The target, a DsrE/DsrF-like family protein: MKLGIILETKELEKAWNAFRFANTSLKRQHEVKVFLMGEAVECEEIRDPKFNVHEEMQKFINLNGVLYACGTCLKSRKLEDQTSCPISTMNDCVDLVEWADKMVTF

The starting binder, a nanobody (VHH): EVQLVESGGGLVQPGGSLTLSCAASGFTVSSRQMAWYRQAPGKKRELVAFITIKGYIDYMDSVKGRFTISRDNAKNSVYLQMNSLRAEDTAVYYCAAFDQRKLLRSWGQGTLVTVSS

Structure prediction before any mutation:
Amino acid sequence: MKLGIILETKELEKAWNAFRFANTSLKRQHEVKVFLMGEAVECEEIRDPKFNVHEEMQKFINLNGVLYACGTCLKSRKLEDQTSCPISTMNDCVDLVEWADKMVTF
Amino acid sequence: EVQLVESGGGLVQPGGSLTLSCAASGFTVSSRQMAWYRQAPGKKRELVAFITIKGYIDYMDSVKGRFTISRDNAKNSVYLQMNSLRAEDTAVYYCAAFDQRKLLRSWGQGTLVTVSS
């Protein structure tokens, strides 16, 4: 199955669970793409001891997950210069929705 | 081993043009998002332009219409055509490749562009 995920929050537990869900889906041999939007573009830097979003993001990439980060959202937060996530446009988000069999948002 | 080598920097008059080149090895330029960054003395490094794997392109506002990023898969290279150069464009320009497998960027050593009379 082709699973698309839009993550819109940097709330620690929600973002952490979104990537845990994505990683579990990848381990069940689904194709997974995650688009970071809004404040979620800040998630790359989250290294909370209990809800280590960065670590789960690294697992996602290592499991061949595809990650996008909204360029406009990064720009408005002055994060374009600091992000290691591929910088993406709303065209990439539309492409993601057209690609997916199912979409989930967190 | 991923390597990026920038070239084409130099001294140019205001209103002039330069083409920067970034030769890549250790990966194909079409397999990663590629970007140009710049850093002026005493300032933070800033994103100038990027090109995605699918070929989507964007620029920082101050260079739109003056700069063009492009990719040549046969030469495994990325270019930045800089036209109508201004003194504010003076900076060291860096090529970067996003590593989808590690959430990190690979960098070149940079090439200096100086725009002055």

The site centred on the target's loop from E80 to T89, with helical residues such as I61, K75, D92 and D95 and the strand V66 to Y68 around it. Numbering is sequential along each chain, not by an antibody scheme, and all edits were in the binder. Nothing was tested at the bench; structures and effects on binding alike were computed.

The first mutant, L103P in CDR3, came out behind the starting design in the prediction. The leucine had rested against target I61 and C85, its backbone hydrogen-bonded to S84, and the mutant could not be placed reliably. Proline lacks an amide hydrogen and restricts the backbone, either of which might have disturbed that arrangement.

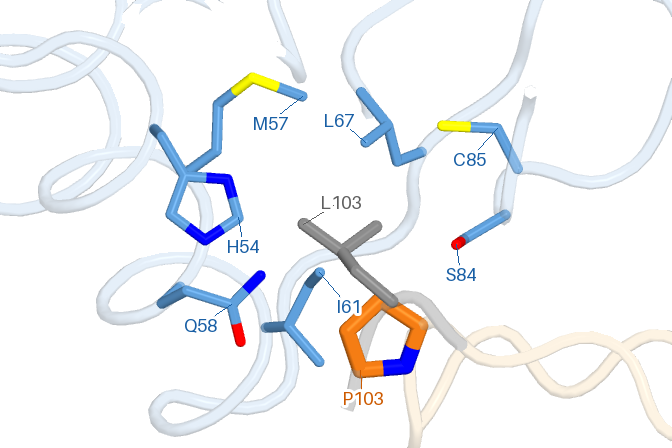
L103P near target I61, S84 and C85, with the old side chain gray, the new one orange and target residues blue. Dashes in these pictures mark polar contacts in a single prediction; the text follows the consensus of the predictions, so the two can differ.

Q100N, also in CDR3, was predicted to be beneficial and became the incumbent, the design on which further edits were made. The glutamine had lain against target P86, whereas the shorter asparagine only grazed I61, and binder L103 lost its backbone bond to target S84. These contacts did not explain the gain.

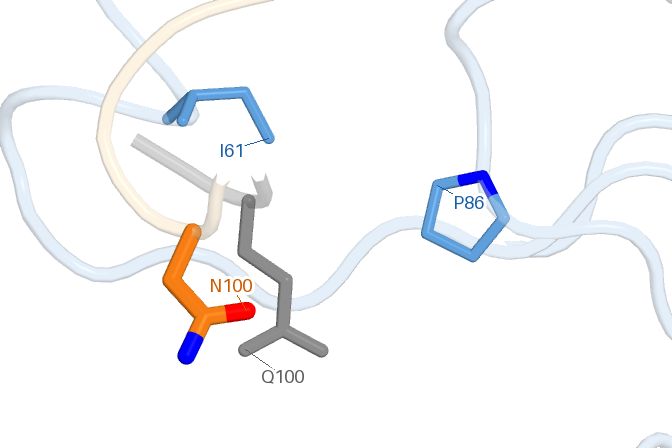
Q100N with target I61 and P86.

R105Y was expected to reduce affinity sharply. This CDR3 arginine had hydrogen-bonded to the target backbone at D81, Q82 and T83, and with tyrosine no dependable pose emerged. A guanidinium group can donate to several carbonyls at once, which a phenol presumably could not reproduce.

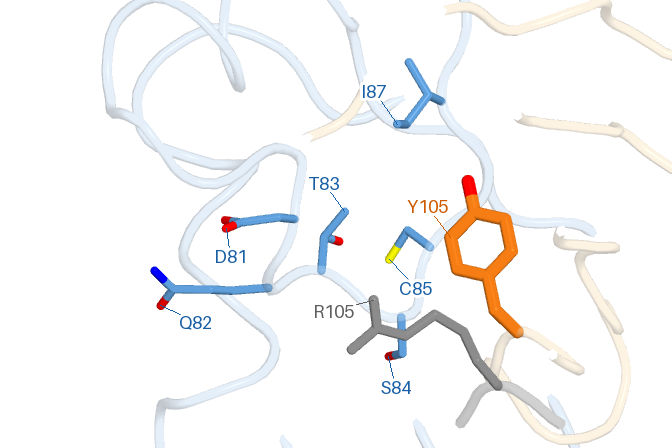
R105Y beside the target loop, including D81, Q82 and T83.

Q33N+Y56L came out far behind in the prediction. In CDR1, Q33 had covered target P86 and I87 and bonded to the I87 backbone; in CDR2, Y56 had lain on target N91 and D92 and bonded to D95. The complex became uncertain, and either the shortened amide or the missing phenol could have been responsible.

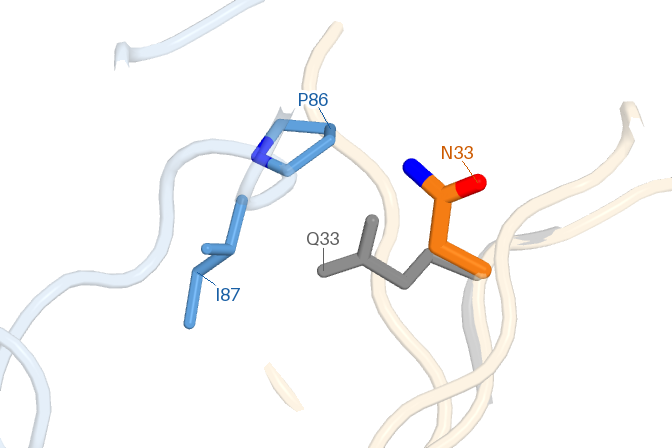
Q33N with target P86 and I87, the mutant superimposed on the earlier design's pose.

F50H, in CDR2, was predicted to be neutral and was not kept. Histidine met target I87 as phenylalanine had, suggesting that either flat ring would serve. Elsewhere contacts were traded: binder R45 gained a salt bridge to target D81, for example, while binder L47 lost its backbone bond to that residue.

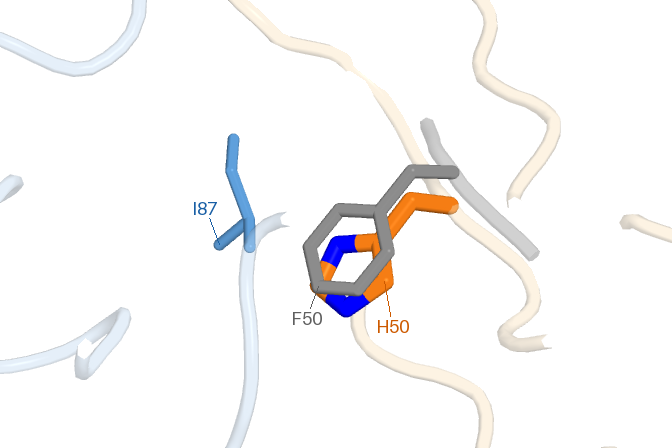
F50H with target I87.

The prediction for the CDR3 pair F98N+R101Y was strongly deleterious. F98 had spread across target S84 to I87, and R101 had hydrogen-bonded to target N64. Losing a broad hydrophobic ring seemed a likely cost, but with paired edits and no trustworthy pose the blame could not be divided.

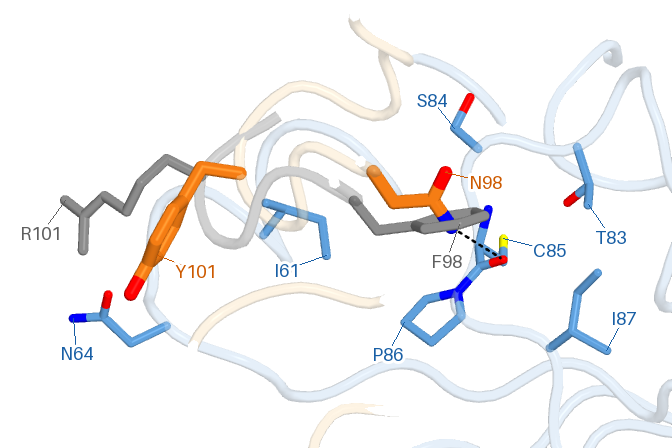
F98N+R101Y with target N64 and the loop from T83 to I87.

K54R+R101Y was expected to reduce affinity greatly, and its binding mode was unresolved. K54 in CDR2 had formed a salt bridge with target D95. Because arginine keeps that charge, suspicion fell on R101Y and the bond to target N64, although that edit was never tried alone.

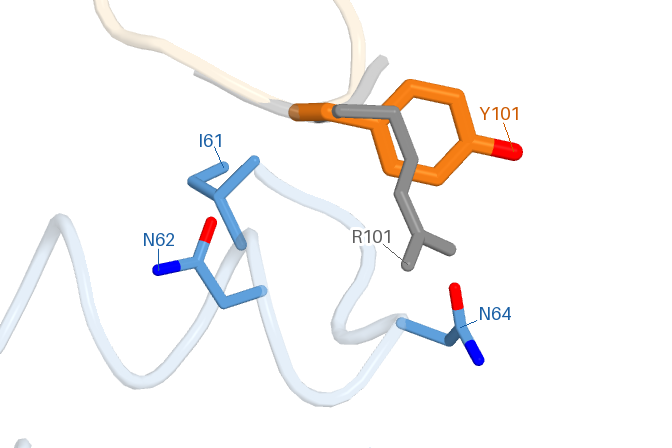
R101Y with target I61, N62 and N64.

R32Y+L104E came out ahead in the prediction, and both edits joined Q100N in the incumbent. Position 32 in CDR1 made no lasting contact before or after, and position 104 in CDR3 only brushed target S84 either way. Elsewhere, binder Y37 gained a bond to the target's E80 backbone, binder F50 reached target T89, and binder T52 bonded to target D92, while polar contacts from binder L47, K54 and R101 disappeared. The benefit was probably indirect and could not be assigned to either edit.

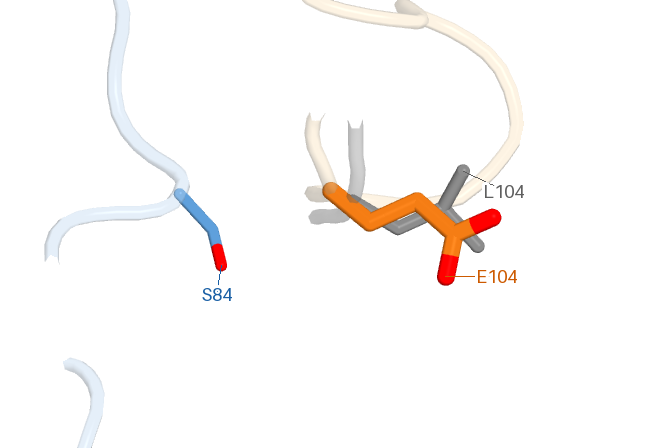
L104E with target S84.

N100F+L103T was predicted to be highly deleterious. N100 had scarcely reached target I61, while L103 now sat against target M57 and S84, its backbone bond to S84 restored. The mutant had no convincing placement; added bulk at 100 or a smaller, more polar residue at 103 might have unsettled CDR3.

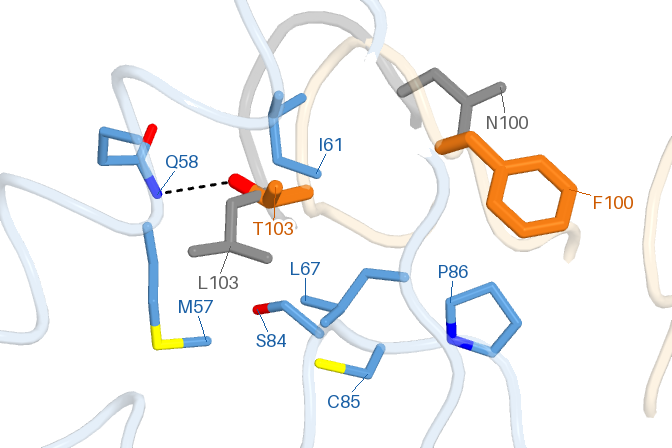
N100F+L103T among target residues including M57, I61 and S84.

With N100D, the design fell far behind the incumbent in the prediction and lacked a reliable pose. The asparagine's glancing contact with target I61 hardly accounted for so large an effect. Since aspartate is nearly the same size, the cost may have come from putting a charge near a hydrophobic surface.

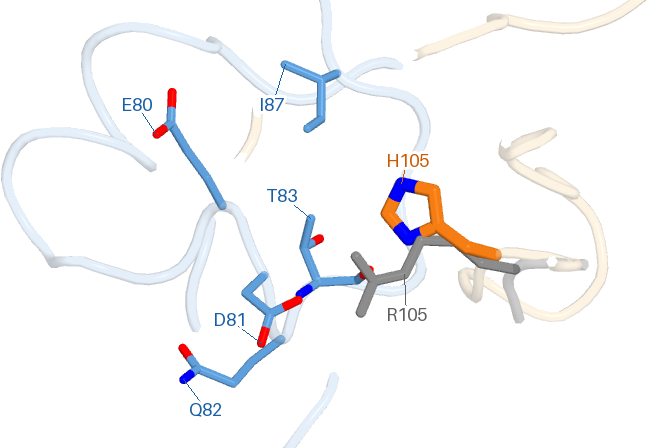
N100D with target I61.

Y56T+R105H was expected to reduce affinity severely. Y56 had lain along target N91, D92 and D95, bonding to the last, and R105 had held the target backbone at D81 and T83. Both replacements were probably too short for those jobs, though the modelled complex was too uncertain to show it.

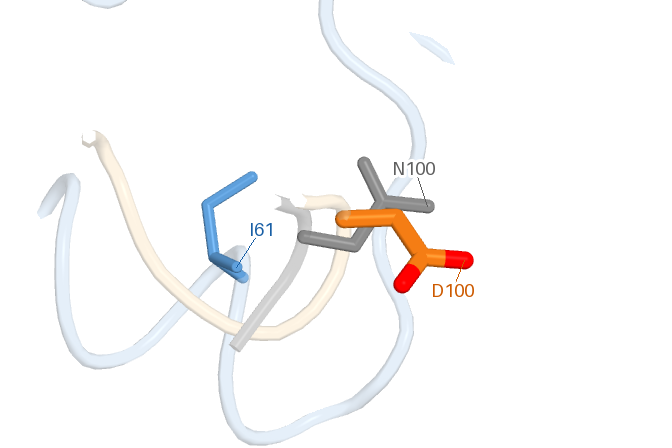
R105H near target E80 to T83, the mutant overlaid on the earlier design's pose.

Y56L on its own came out behind in the prediction. Leucine only skimmed target T89, giving up the tyrosine's packing and its bond to target D95. Binder K54 recovered its salt bridge to D95, but binder T52 lost its bond to target D92. This polar patch apparently suited a hydroxyl-bearing ring better than an aliphatic chain.

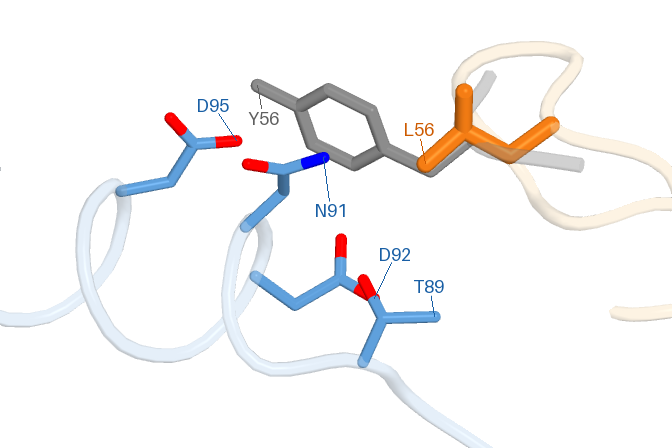
Y56L with target T89, N91, D92 and D95.

For Q33N+E104Y, the predicted effect was strongly deleterious, with no settled pose. E104 had made only marginal contact with target S84, whereas Q33 still bonded to the target's I87 backbone. Both mutants containing Q33N had fared badly, hinting that glutamine's reach mattered, but neither isolated it.

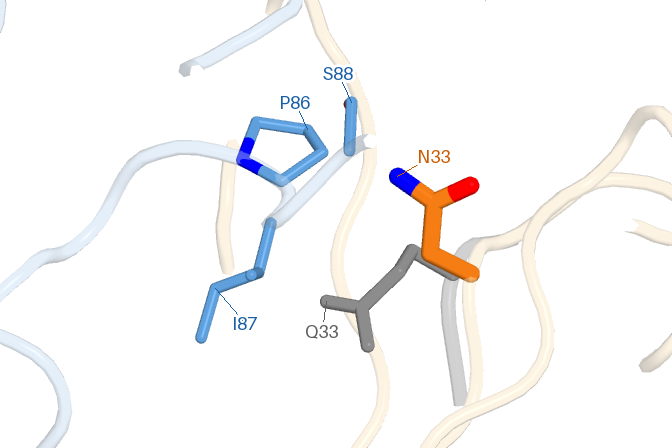
Q33N with target P86, I87 and S88, the mutant placed on the earlier design's pose.

L103D+R105Y finished far behind in the prediction and could not be positioned with confidence. It put a carboxylate where leucine had met target M57 and S84, and removed the arginine that held the target loop's backbone. R105Y alone had already been very costly, so the aspartate's share remained unknown.

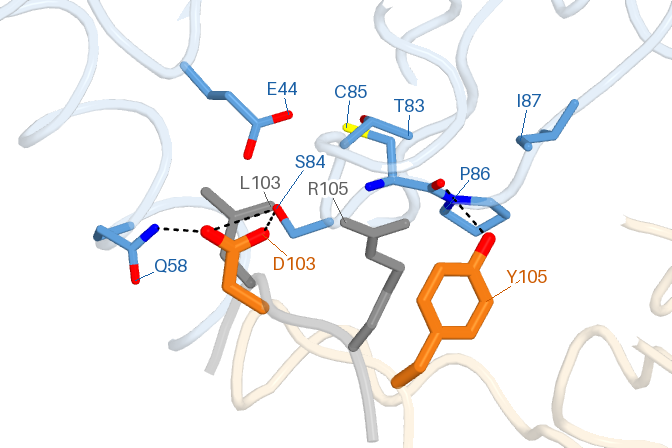
L103D+R105Y with target residues including Q58 and T83 to I87.

T52S+K54G, in CDR2, was expected to enhance affinity greatly and was carried into the incumbent. Serine kept the threonine's hydrogen bond to target D92. The lysine had by then been only loosely touching target D92 and D95, and the glycine replacing it bonded to D92 through its backbone. Binder I53 also gained packing against target Y68, binder Y56 reached target T89, and binder L47 regained its bond to target D81. Smaller side chains and glycine's flexibility may have let CDR2 settle closer, though neither edit was tested separately.

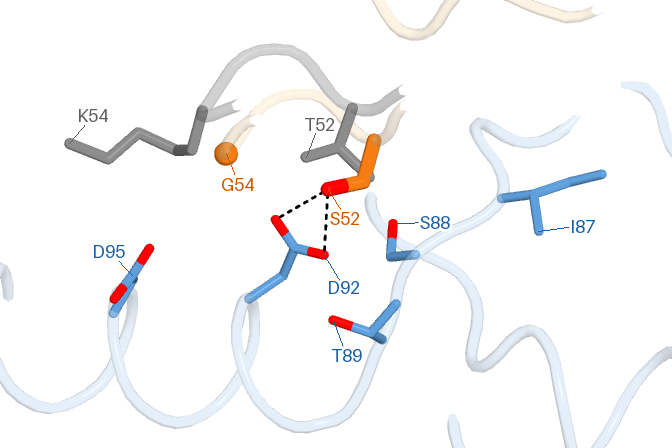
T52S+K54G near target T89, D92 and D95.

F50L+F98I was predicted to be very deleterious. F50 had covered target I87 and T89, and F98 had covered target S84, C85 and P86. Both replacements were hydrophobic, yet no credible pose remained, suggesting that ring shape or size mattered at one position at least.

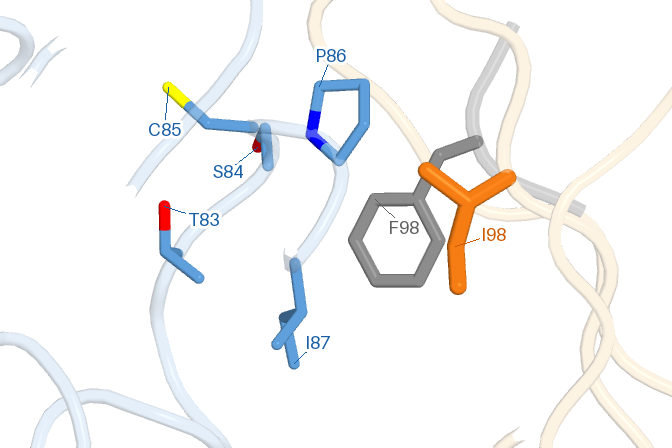
F98I with target T83 to I87.

G54Y+F98Y came out far behind in the prediction, its placement doubtful. A bulky residue at 54 could have disrupted the backbone bond to target D92, or an added hydroxyl at 98 could have fitted poorly against target S84 to P86. The pair did not distinguish these explanations.

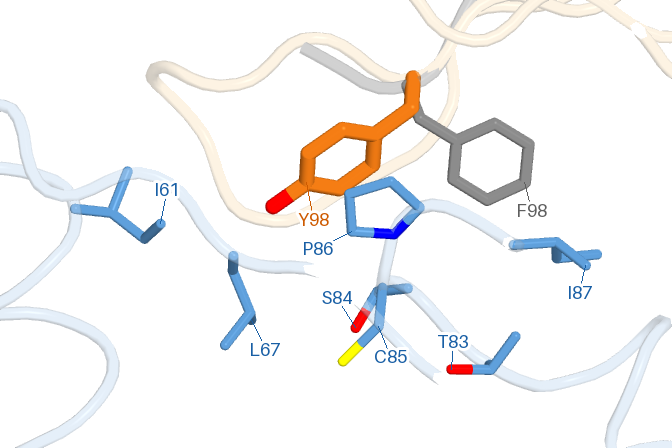
F98Y with target I61, L67 and T83 to I87.

A large reduction in affinity was expected from R105Q. The arginine had been bonding to the target backbone at D81, Q82 and T83, and the glutamine mutant gave no well-defined complex. Glutamine can donate hydrogen bonds too, so arginine's length, charge or spread of donors was probably what counted.

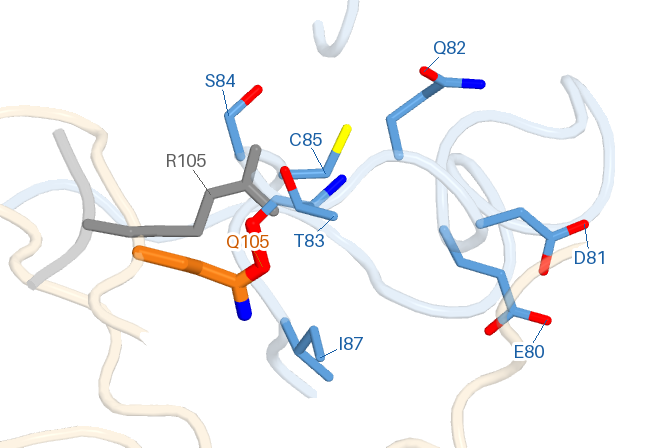
R105Q beside the target loop, including D81, Q82 and T83.

L103Y came out level in the prediction, and the incumbent stayed. Leucine had nestled against target H54, M57 and I61; tyrosine kept I61, reached target L67 and bonded to its backbone. Losses elsewhere, including the salt bridge from binder D61 to target K75, may have offset those gains.

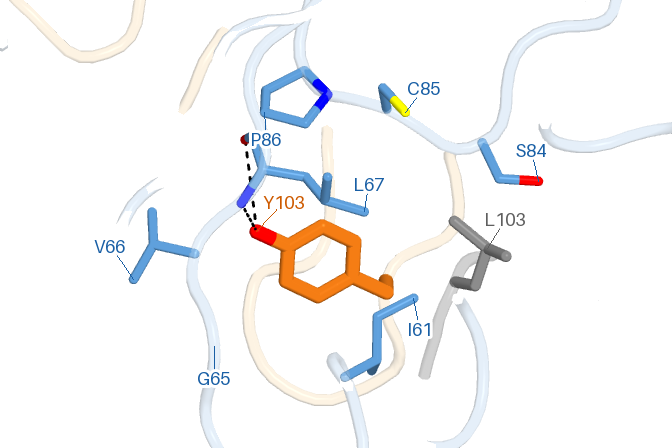
L103Y among target residues including I61 and L67.

The best design overall carried R32Y+T52S+K54G+Q100N+L104E and came out far ahead of the start in the prediction, with a confidently modelled interface. Its sequence was: EVQLVESGGGLVQPGGSLTLSCAASGFTVSSYQMAWYRQAPGKKRELVAFISIGGYIDYMDSVKGRFTISRDNAKNSVYLQMNSLRAEDTAVYYCAAFDNRKLERSWGQGTLVTVSS

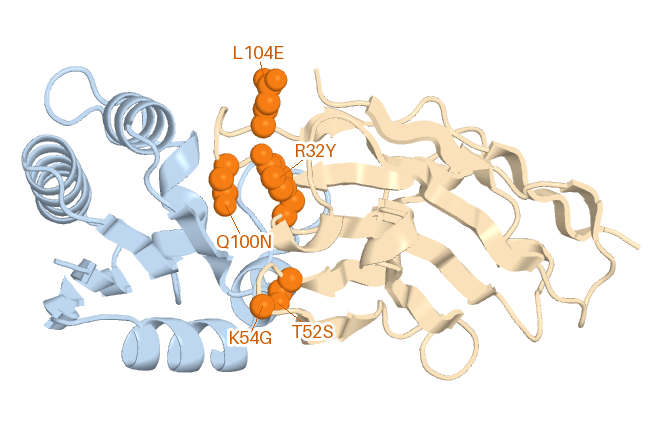
The final complex, with the target pale blue, the binder pale orange and side chains that differ from the start as orange spheres.

Against this target, the predictions favored a binder that gripped the E80 to T89 loop by both its backbone and its side chains. The clearest preference was for arginine at binder position 105, where neither tyrosine nor glutamine substituted. Paired edits suggested keeping glutamine at 33 and phenylalanine at 98, while position 50 accepted phenylalanine or histidine. The binder's framework added Y37 and L47 against target E80 and D81, and D61 against target K75.

Around target D92 and D95, the predictions favored a compact CDR2, with serine at 52 and glycine at 54 taken together, and tyrosine at 56. In CDR3, leucine or tyrosine at 103 suited the surface around target I61, and asparagine did best at 100. They argued against proline at 103, aspartate at 100 and leucine at 56 and, less certainly, against tyrosine at 101 or exchanging the rings at 50 and 98 for aliphatic side chains.